# Side-chain replacements in a minibinder against a bacterial glyoxalase-family protein

The target was a bacterial protein of the glyoxalase/bleomycin resistance/dioxygenase family, possibly a single domain of it. The site comprised mainly two helices and the loop following the second.

Target sequence: MATLKTHVSLNVTDLHKSVTFYQAMFGMSPVKYKADYAKFDLANPPLNLTLELNPNMQSGGTLSHLGVQVETTEDVQAQIKRFQAAGLEVLEEKNTHCCYAIQDKVWVSDPDGNRWEVFVVNIEDTAPEMNLKITDNSQQESNTVTSSCCG

Starting binder, 67 residues: SNYTPEEIEEMRPFGRDFAENVLAYFKRKGIEPTYETAMKHKEMMLEAGYDPVVAALFLEAMEEKLQ

The predicted pose of the binder on its target:
Amino acid sequence: MATLKTHVSLNVTDLHKSVTFYQAMFGMSPVKYKADYAKFDLANPPLNLTLELNPNMQSGGTLSHLGVQVETTEDVQAQIKRFQAAGLEVLEEKNTHCCYAIQDKVWVSDPDGNRWEVFVVNIEDTAPEMNLKITDNSQQESNTVTSSCCG
Amino acid sequence: SNYTPEEIEEMRPFGRDFAENVLAYFKRKGIEPTYETAMKHKEMMLEAGYDPVVAALFLEAMEEKLQ
């Protein structure tokens, strides 16, 4: 099977501060680092993240948050230690019921306010009976979910 | 990890940024910035898996800021 890689490109207002954050986030240095551009090339997760300097960037958009799913609660704890060692503010949530799942996670924000979660899923679906069928256009009621912590 | 001297100089700003972030963290947590607390933080970085050269550059930057 060919290895696929997700690509995400972010505008950043301060490239050096963002590079520092993403070095802490991923535990690696960028493979390309210019005055106006940086690139991280991860094998695990398979991710090509690029940062493009845009000092006049305006906020606003449709992105709720970003995330990296890990395998164990111990992986989340290891990441918390890395974030704290980098001096980052973390928000830890244990066994939280979010987006029809039970999860352990930690949140950090990059210098431009993009929220990242590192999370493990303890229970995959707490309400499987509420799933809609892909071809089903019949009477299923919409769910009211007010949580913003879906990953 | 073996780095050339040029590679270490390219990493030095990262050590300074770590130090700025950690000083802000110390202020938020009420931790007095001293050589002892900086050394303890370096040890925490090593335990968290940071490269020893990065941790050393962090401490170098902390020492400069504490002057």

On the target, one helix presented His16, Thr20, Gln23 and Ala24, the other Lys81, Arg82, Ala85 and Ala86, and the loop Gly87 to Glu89. Every structure and outcome described here was computed rather than measured. Each variant was made from the current lead, initially the starting binder, and compared with it.

## His41→Thr

This replacement in the binder's second helix was predicted to be very harmful. Histidine had rested on target Ala85 and hydrogen-bonded to its backbone, whereas the variant could not be placed reliably. Threonine was probably too short to make that bond.

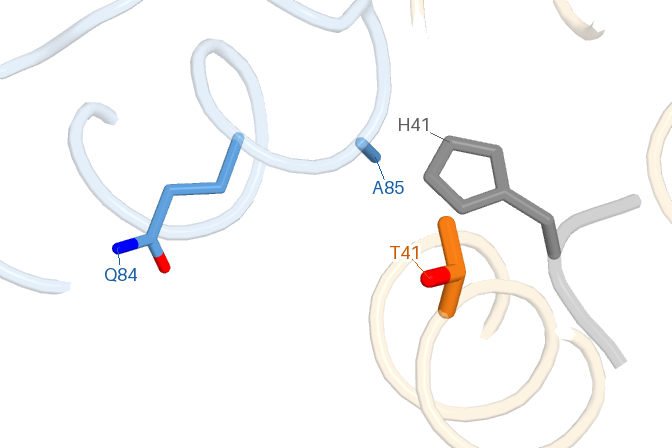
His41→Thr by target Gln84 and Ala85, with the old side chain gray, the new one orange and target residues blue. Each close-up shows one of several predicted models, with close polar atoms joined by dashes; a bond that most other predictions lack is treated as absent in the text.

## Ala48→Ile

Isoleucine, further along that helix, was predicted to be harmless but no improvement, so alanine stayed. Both touched target Lys81 and Arg82. Elsewhere, gains such as binder Pro13 meeting target His16 came with losses, including binder Asp17's hydrogen bond to target Thr20.

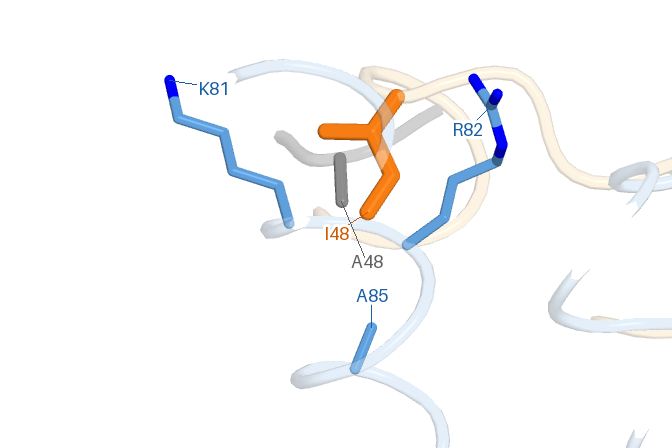
Ala48→Ile beside target Lys81, Arg82 and Ala85.

## Phe14→Tyr and Tyr25→Asp

Together, these first-helix replacements were predicted to be severely harmful. Binder Phe14 had lain against target Gln23, and binder Tyr25 against target Gly87. No dependable arrangement emerged, and the effects of the added hydroxyl and the new negative charge could not be separated.

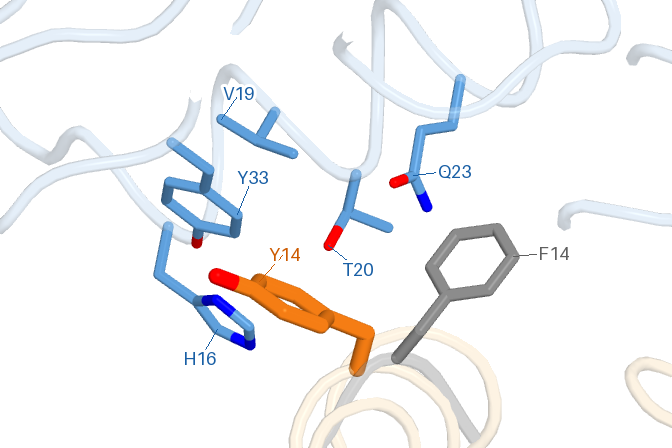
Phe14→Tyr, laid onto the current lead's pose, near target His16, Val19, Thr20 and Gln23.

## Ala48→Tyr

Tyrosine here was predicted to be harmless, without displacing the current lead. It kept the contacts with target Lys81 and Arg82, while binder Tyr50 traded target Ala85 for Ala24 and Gly27. The position apparently had room for bulk but little use for it.

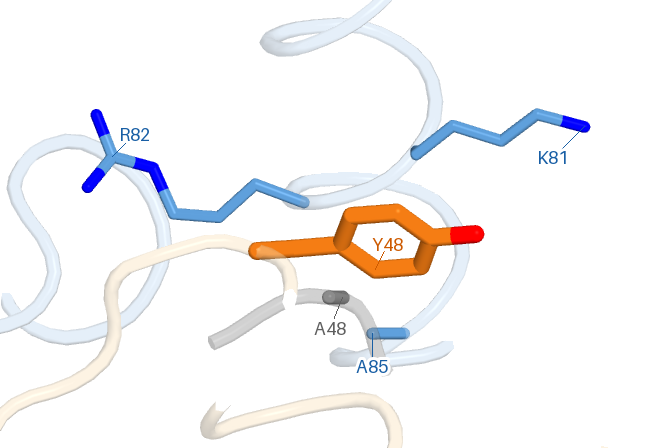
Ala48→Tyr beside target Lys81, Arg82 and Ala85.

## His41→Ile

The prediction for isoleucine was strongly harmful. Its side chain could not reproduce histidine's hydrogen bond to the backbone of target Ala85, and the binder's placement became uncertain. Hydrophobicity alone seemed insufficient here.

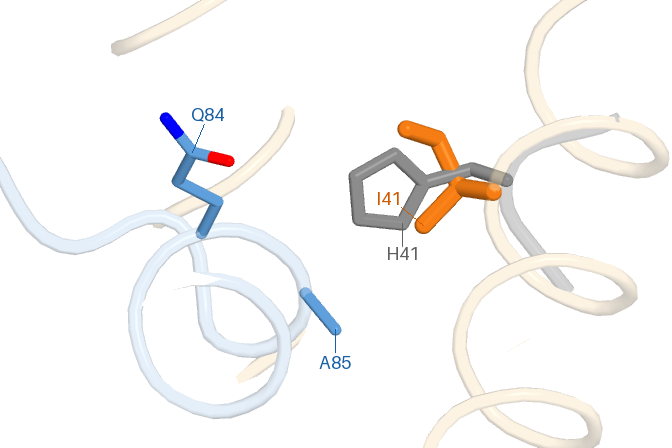
His41→Ile, laid onto the current lead's pose, by target Gln84 and Ala85.

## Asn21→Tyr

This first-helix replacement was predicted to be harmful. Asparagine had only grazed target Thr20, Ala86 and Gly87. A large ring may have fitted poorly between them, though the variant gave no trustworthy model to confirm that.

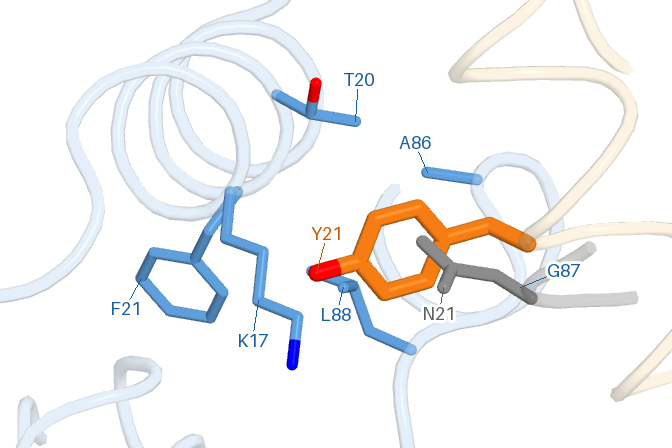
Asn21→Tyr among target Thr20, Phe21, Ala86 and Gly87.

## Pro13→Thr and Arg28→His

This first-helix pair was predicted to be very harmful. Binder Pro13 had merely brushed target His16, but binder Arg28 had formed a salt bridge with target Glu89 and a hydrogen bond to the Gly87 backbone. The variant found no clear position. Losing the long, positive arginine was the likelier cause, although neither replacement was tested alone.

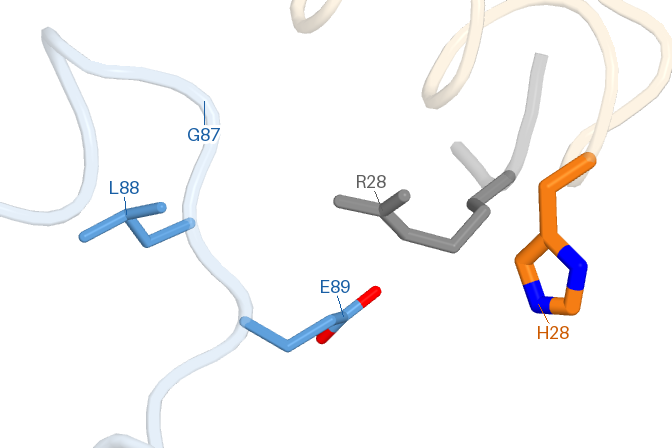
Arg28→His, laid onto the current lead's pose, near target Gly87, Leu88 and Glu89.

## Met45→Phe and Tyr50→Gln

Changing the second helix and the following loop in this way was predicted to be highly harmful. Both original residues had touched target Ala85, and the tyrosine had also lain against target Arg82 and bonded to its backbone. The new complex was too uncertain to interpret; crowding at 45 and the missing ring at 50 were both plausible causes.

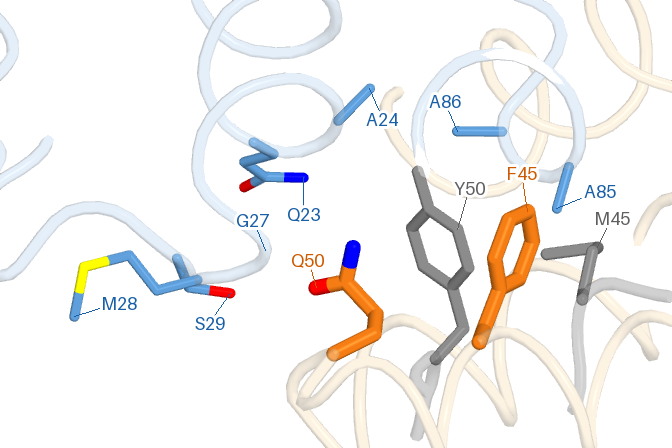
Met45→Phe and Tyr50→Gln near target Ala24, Gly27, Ala85 and Ala86.

## Tyr25→Thr

Threonine was predicted to be harmless, and the current lead stood. A hydrogen bond to the backbone of target Gly87 replaced the ring's contact there, while binder Arg28 lost its own bond to that backbone. Binder Asn21 gained one to target Ala86. A ring at 25 thus appeared dispensable.

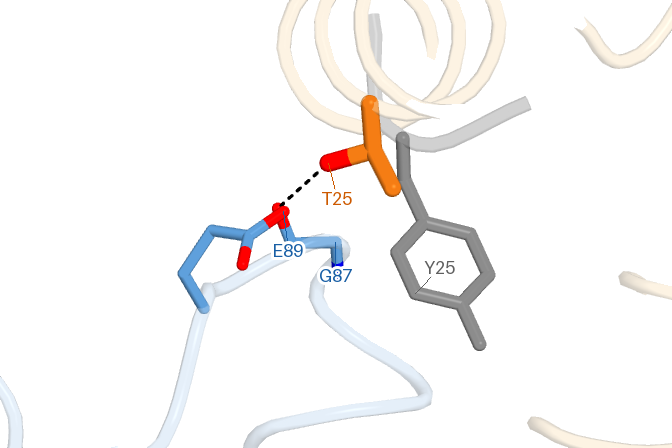
Tyr25→Thr beside target Gly87 and Glu89.

## Met45→Leu

Leucine was predicted to be helpful, and this variant became the current lead. Shorter and branched, it made less contact with target Ala85, and the binder shifted. Binder Phe18 and Tyr50 reached target Ala24, while contacts including binder Phe14 with target Gln23 lapsed. The benefit may have come from this repositioning.

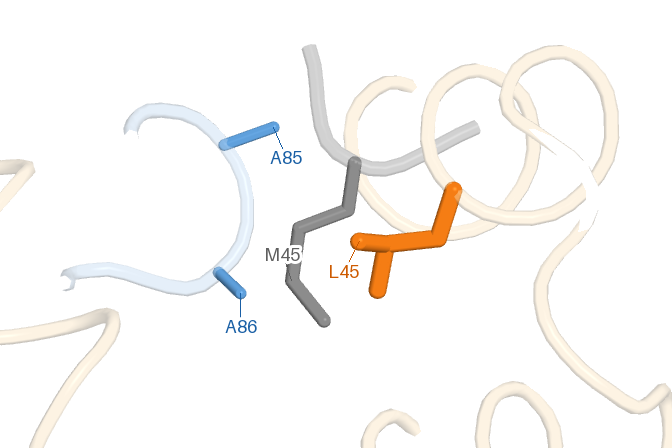
Met45→Leu beside target Ala85 and Ala86.

## Asn21→Ser and Tyr50→Phe

The combination was predicted to be harmful. Serine only skimmed target Ala86 and Gly87. Phenylalanine stayed against target Ala24 and Arg82 but, lacking a hydroxyl, lost tyrosine's bonds to their backbones. Binder Phe18 also traded target Ala24 for Thr20. Neither replacement could be blamed individually.

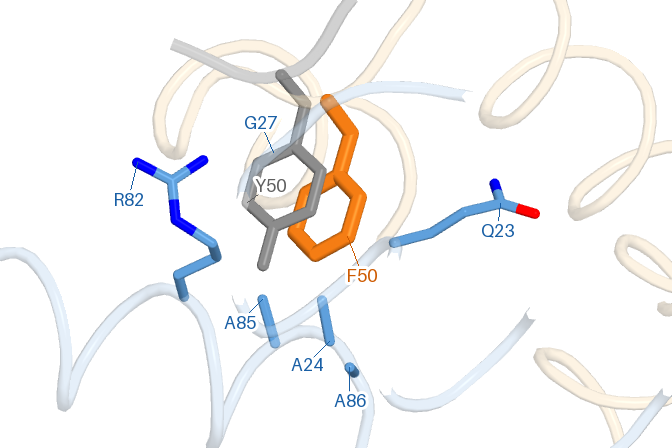
Tyr50→Phe among target Ala24, Gly27, Arg82 and Ala85.

## Phe18→Leu and Tyr50→Phe

Predicted to be helpful, both replacements were carried forward. In the first helix, leucine kept contact with target Ala86 and exchanged Ala24 for Thr20, while binder Phe50 again met target Ala24 and Arg82. The hydroxyl at 50 was evidently not essential, and the contrast with the previous variant suggested that the accompanying replacement mattered.

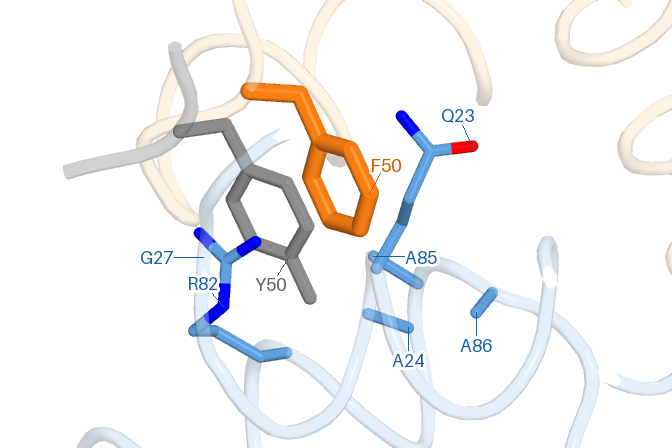
Tyr50→Phe near target Gln23, Ala24, Arg82 and Ala86.

## Leu45→Val and Phe50→Asp

These replacements were predicted to be severely harmful. Leucine had covered target Ala85, and phenylalanine target Ala24 and Arg82; without them no convincing complex formed. Shortening one side chain and making the other small and charged probably stripped away nonpolar packing, despite the nearby arginine.

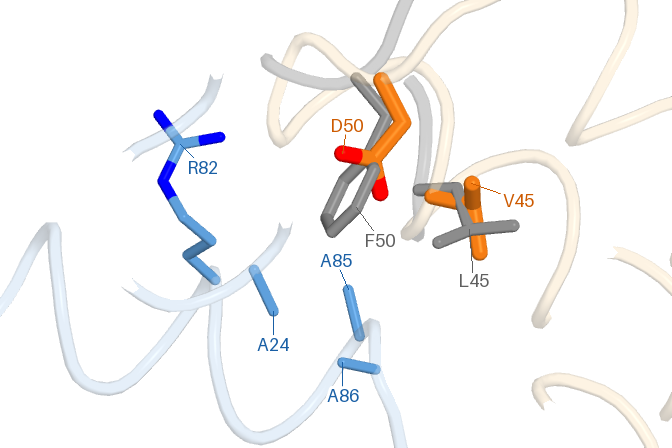
Leu45→Val and Phe50→Asp by target Ala24, Arg82, Ala85 and Ala86.

## Asn21→Trp

Tryptophan was predicted to be harmful. It pressed against target Thr20, Phe21 and Leu88, where asparagine had made only glancing contacts. The added packing did not explain the result, though position 21 may have suited a compact amide better.

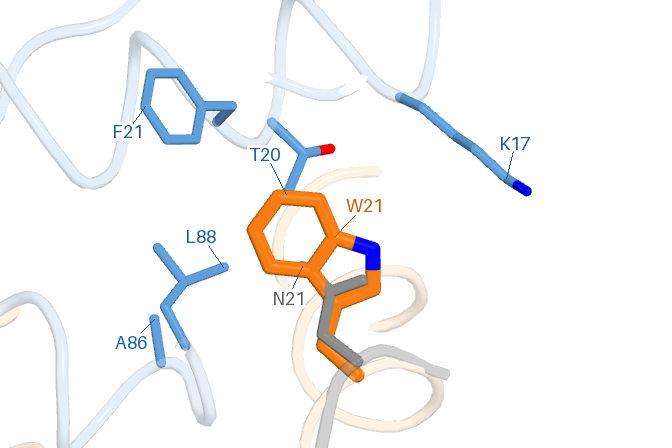
Asn21→Trp among target Thr20, Phe21 and Leu88.

## Arg28→Glu

Reversing this charge was predicted to be very harmful. The salt bridge to target Glu89 and the bond to the Gly87 backbone disappeared, leaving two negative side chains close together. Repulsion likely compounded the lost attraction.

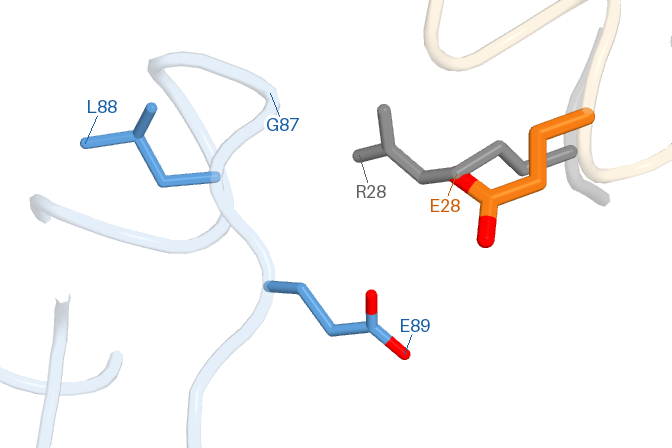
Arg28→Glu beside target Gly87, Leu88 and Glu89.

## Asn21→Ser and Ala48→Ser

The two serines were predicted to be harmful together. Binder Ser21 gained a hydrogen bond to the backbone of target Ala86. Binder residue 48, however, lost contact with target Lys81 and its backbone hydrogen bond to target Arg82, which may have outweighed that gain.

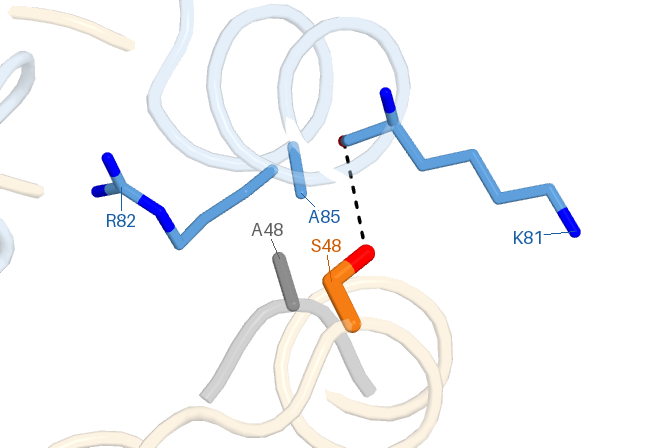
Ala48→Ser beside target Lys81, Arg82 and Ala85.

## Tyr25→Asn and Val54→Tyr

The prediction for this pair was harmful. Asparagine preserved the contact with target Gly87. In the binder's third helix, where valine had made no consistent contact, tyrosine just reached target Gln23, and binder Phe14 swapped that residue for target His16. The new ring may have disturbed its neighbors.

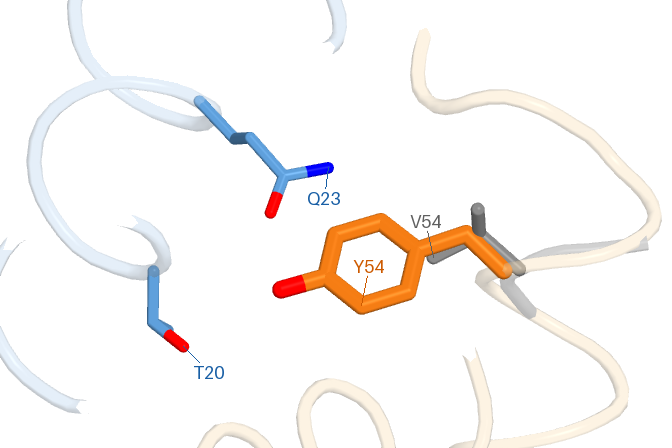
Val54→Tyr near target Thr20 and Gln23.

## Tyr25→Asn and Leu45→Met

This pairing was predicted to be helpful and became the current lead. Asparagine and the restored methionine kept the contacts with target Gly87 and Ala85, respectively. Binder Asn21 now settled against target Gly87, and binder Phe50 against target Ala85 and Ala86, suggesting a closer fit. Since leucine had been favored earlier, the preference at 45 may have depended on its surroundings.

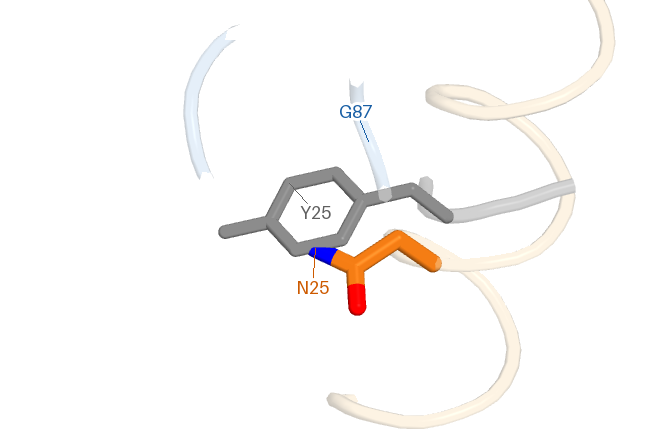
Tyr25→Asn beside target Gly87.

## Leu18→Tyr

Tyrosine was predicted to be helpful and was kept. It retained leucine's contacts with target Thr20 and Ala86 and added Ala24, so the ring probably bridged the two target helices more fully. Binder Phe14 gained target His16 and Val19, and binder Asp17 formed a salt bridge with target Lys17, although binder Asn25 left target Gly87.

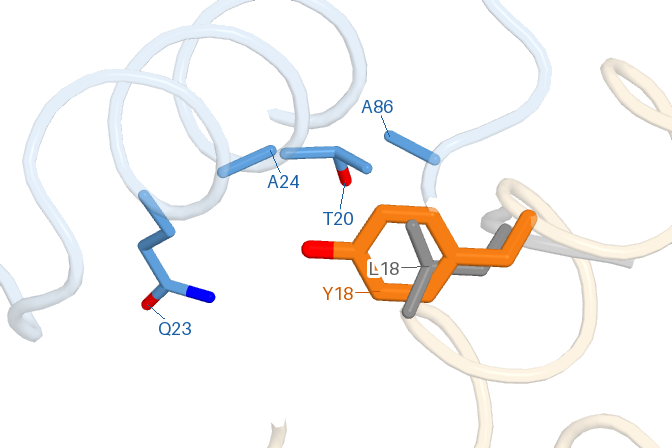
Leu18→Tyr among target Thr20, Gln23, Ala24 and Ala86.

## Phe18→Tyr, Tyr25→Asn and Tyr50→Phe together

That last variant was the best overall. With these three net replacements, it ranked far above the start, and its interface was predicted with confidence.

Final sequence: SNYTPEEIEEMRPFGRDYAENVLANFKRKGIEPTYETAMKHKEMMLEAGFDPVVAALFLEAMEEKLQ

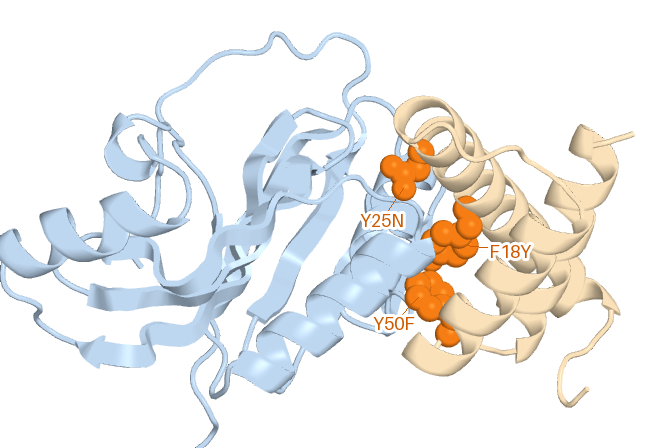
The final complex, with the target pale blue, the binder pale orange and side chains differing from the start as orange spheres.

## What this target wants from a binder

The predictions favored an aromatic center: binder Tyr18 across target Thr20, Ala24 and Ala86, binder Phe50 over target Ala24, Arg82, Ala85 and Ala86, and binder Phe14 along the target helix from His16 to Gln23. Around it they favored polar anchors, with binder His41 and Asn21 bonding to the backbones of target Ala85 and Ala86, respectively. Charges were complementary, with binder Arg28 facing target Glu89, and binder Asp17 and Glu20 facing target Lys17.

On the binder, position 45 suited methionine or leucine, 48 tolerated larger side chains, and 25 accepted smaller, neutral polar ones. The predictions argued against threonine or isoleucine at 41, large rings at 21 and a negative charge at 28. Serine at 21 and glutamine or aspartate at 50 also looked worth avoiding, although that evidence came only from paired replacements.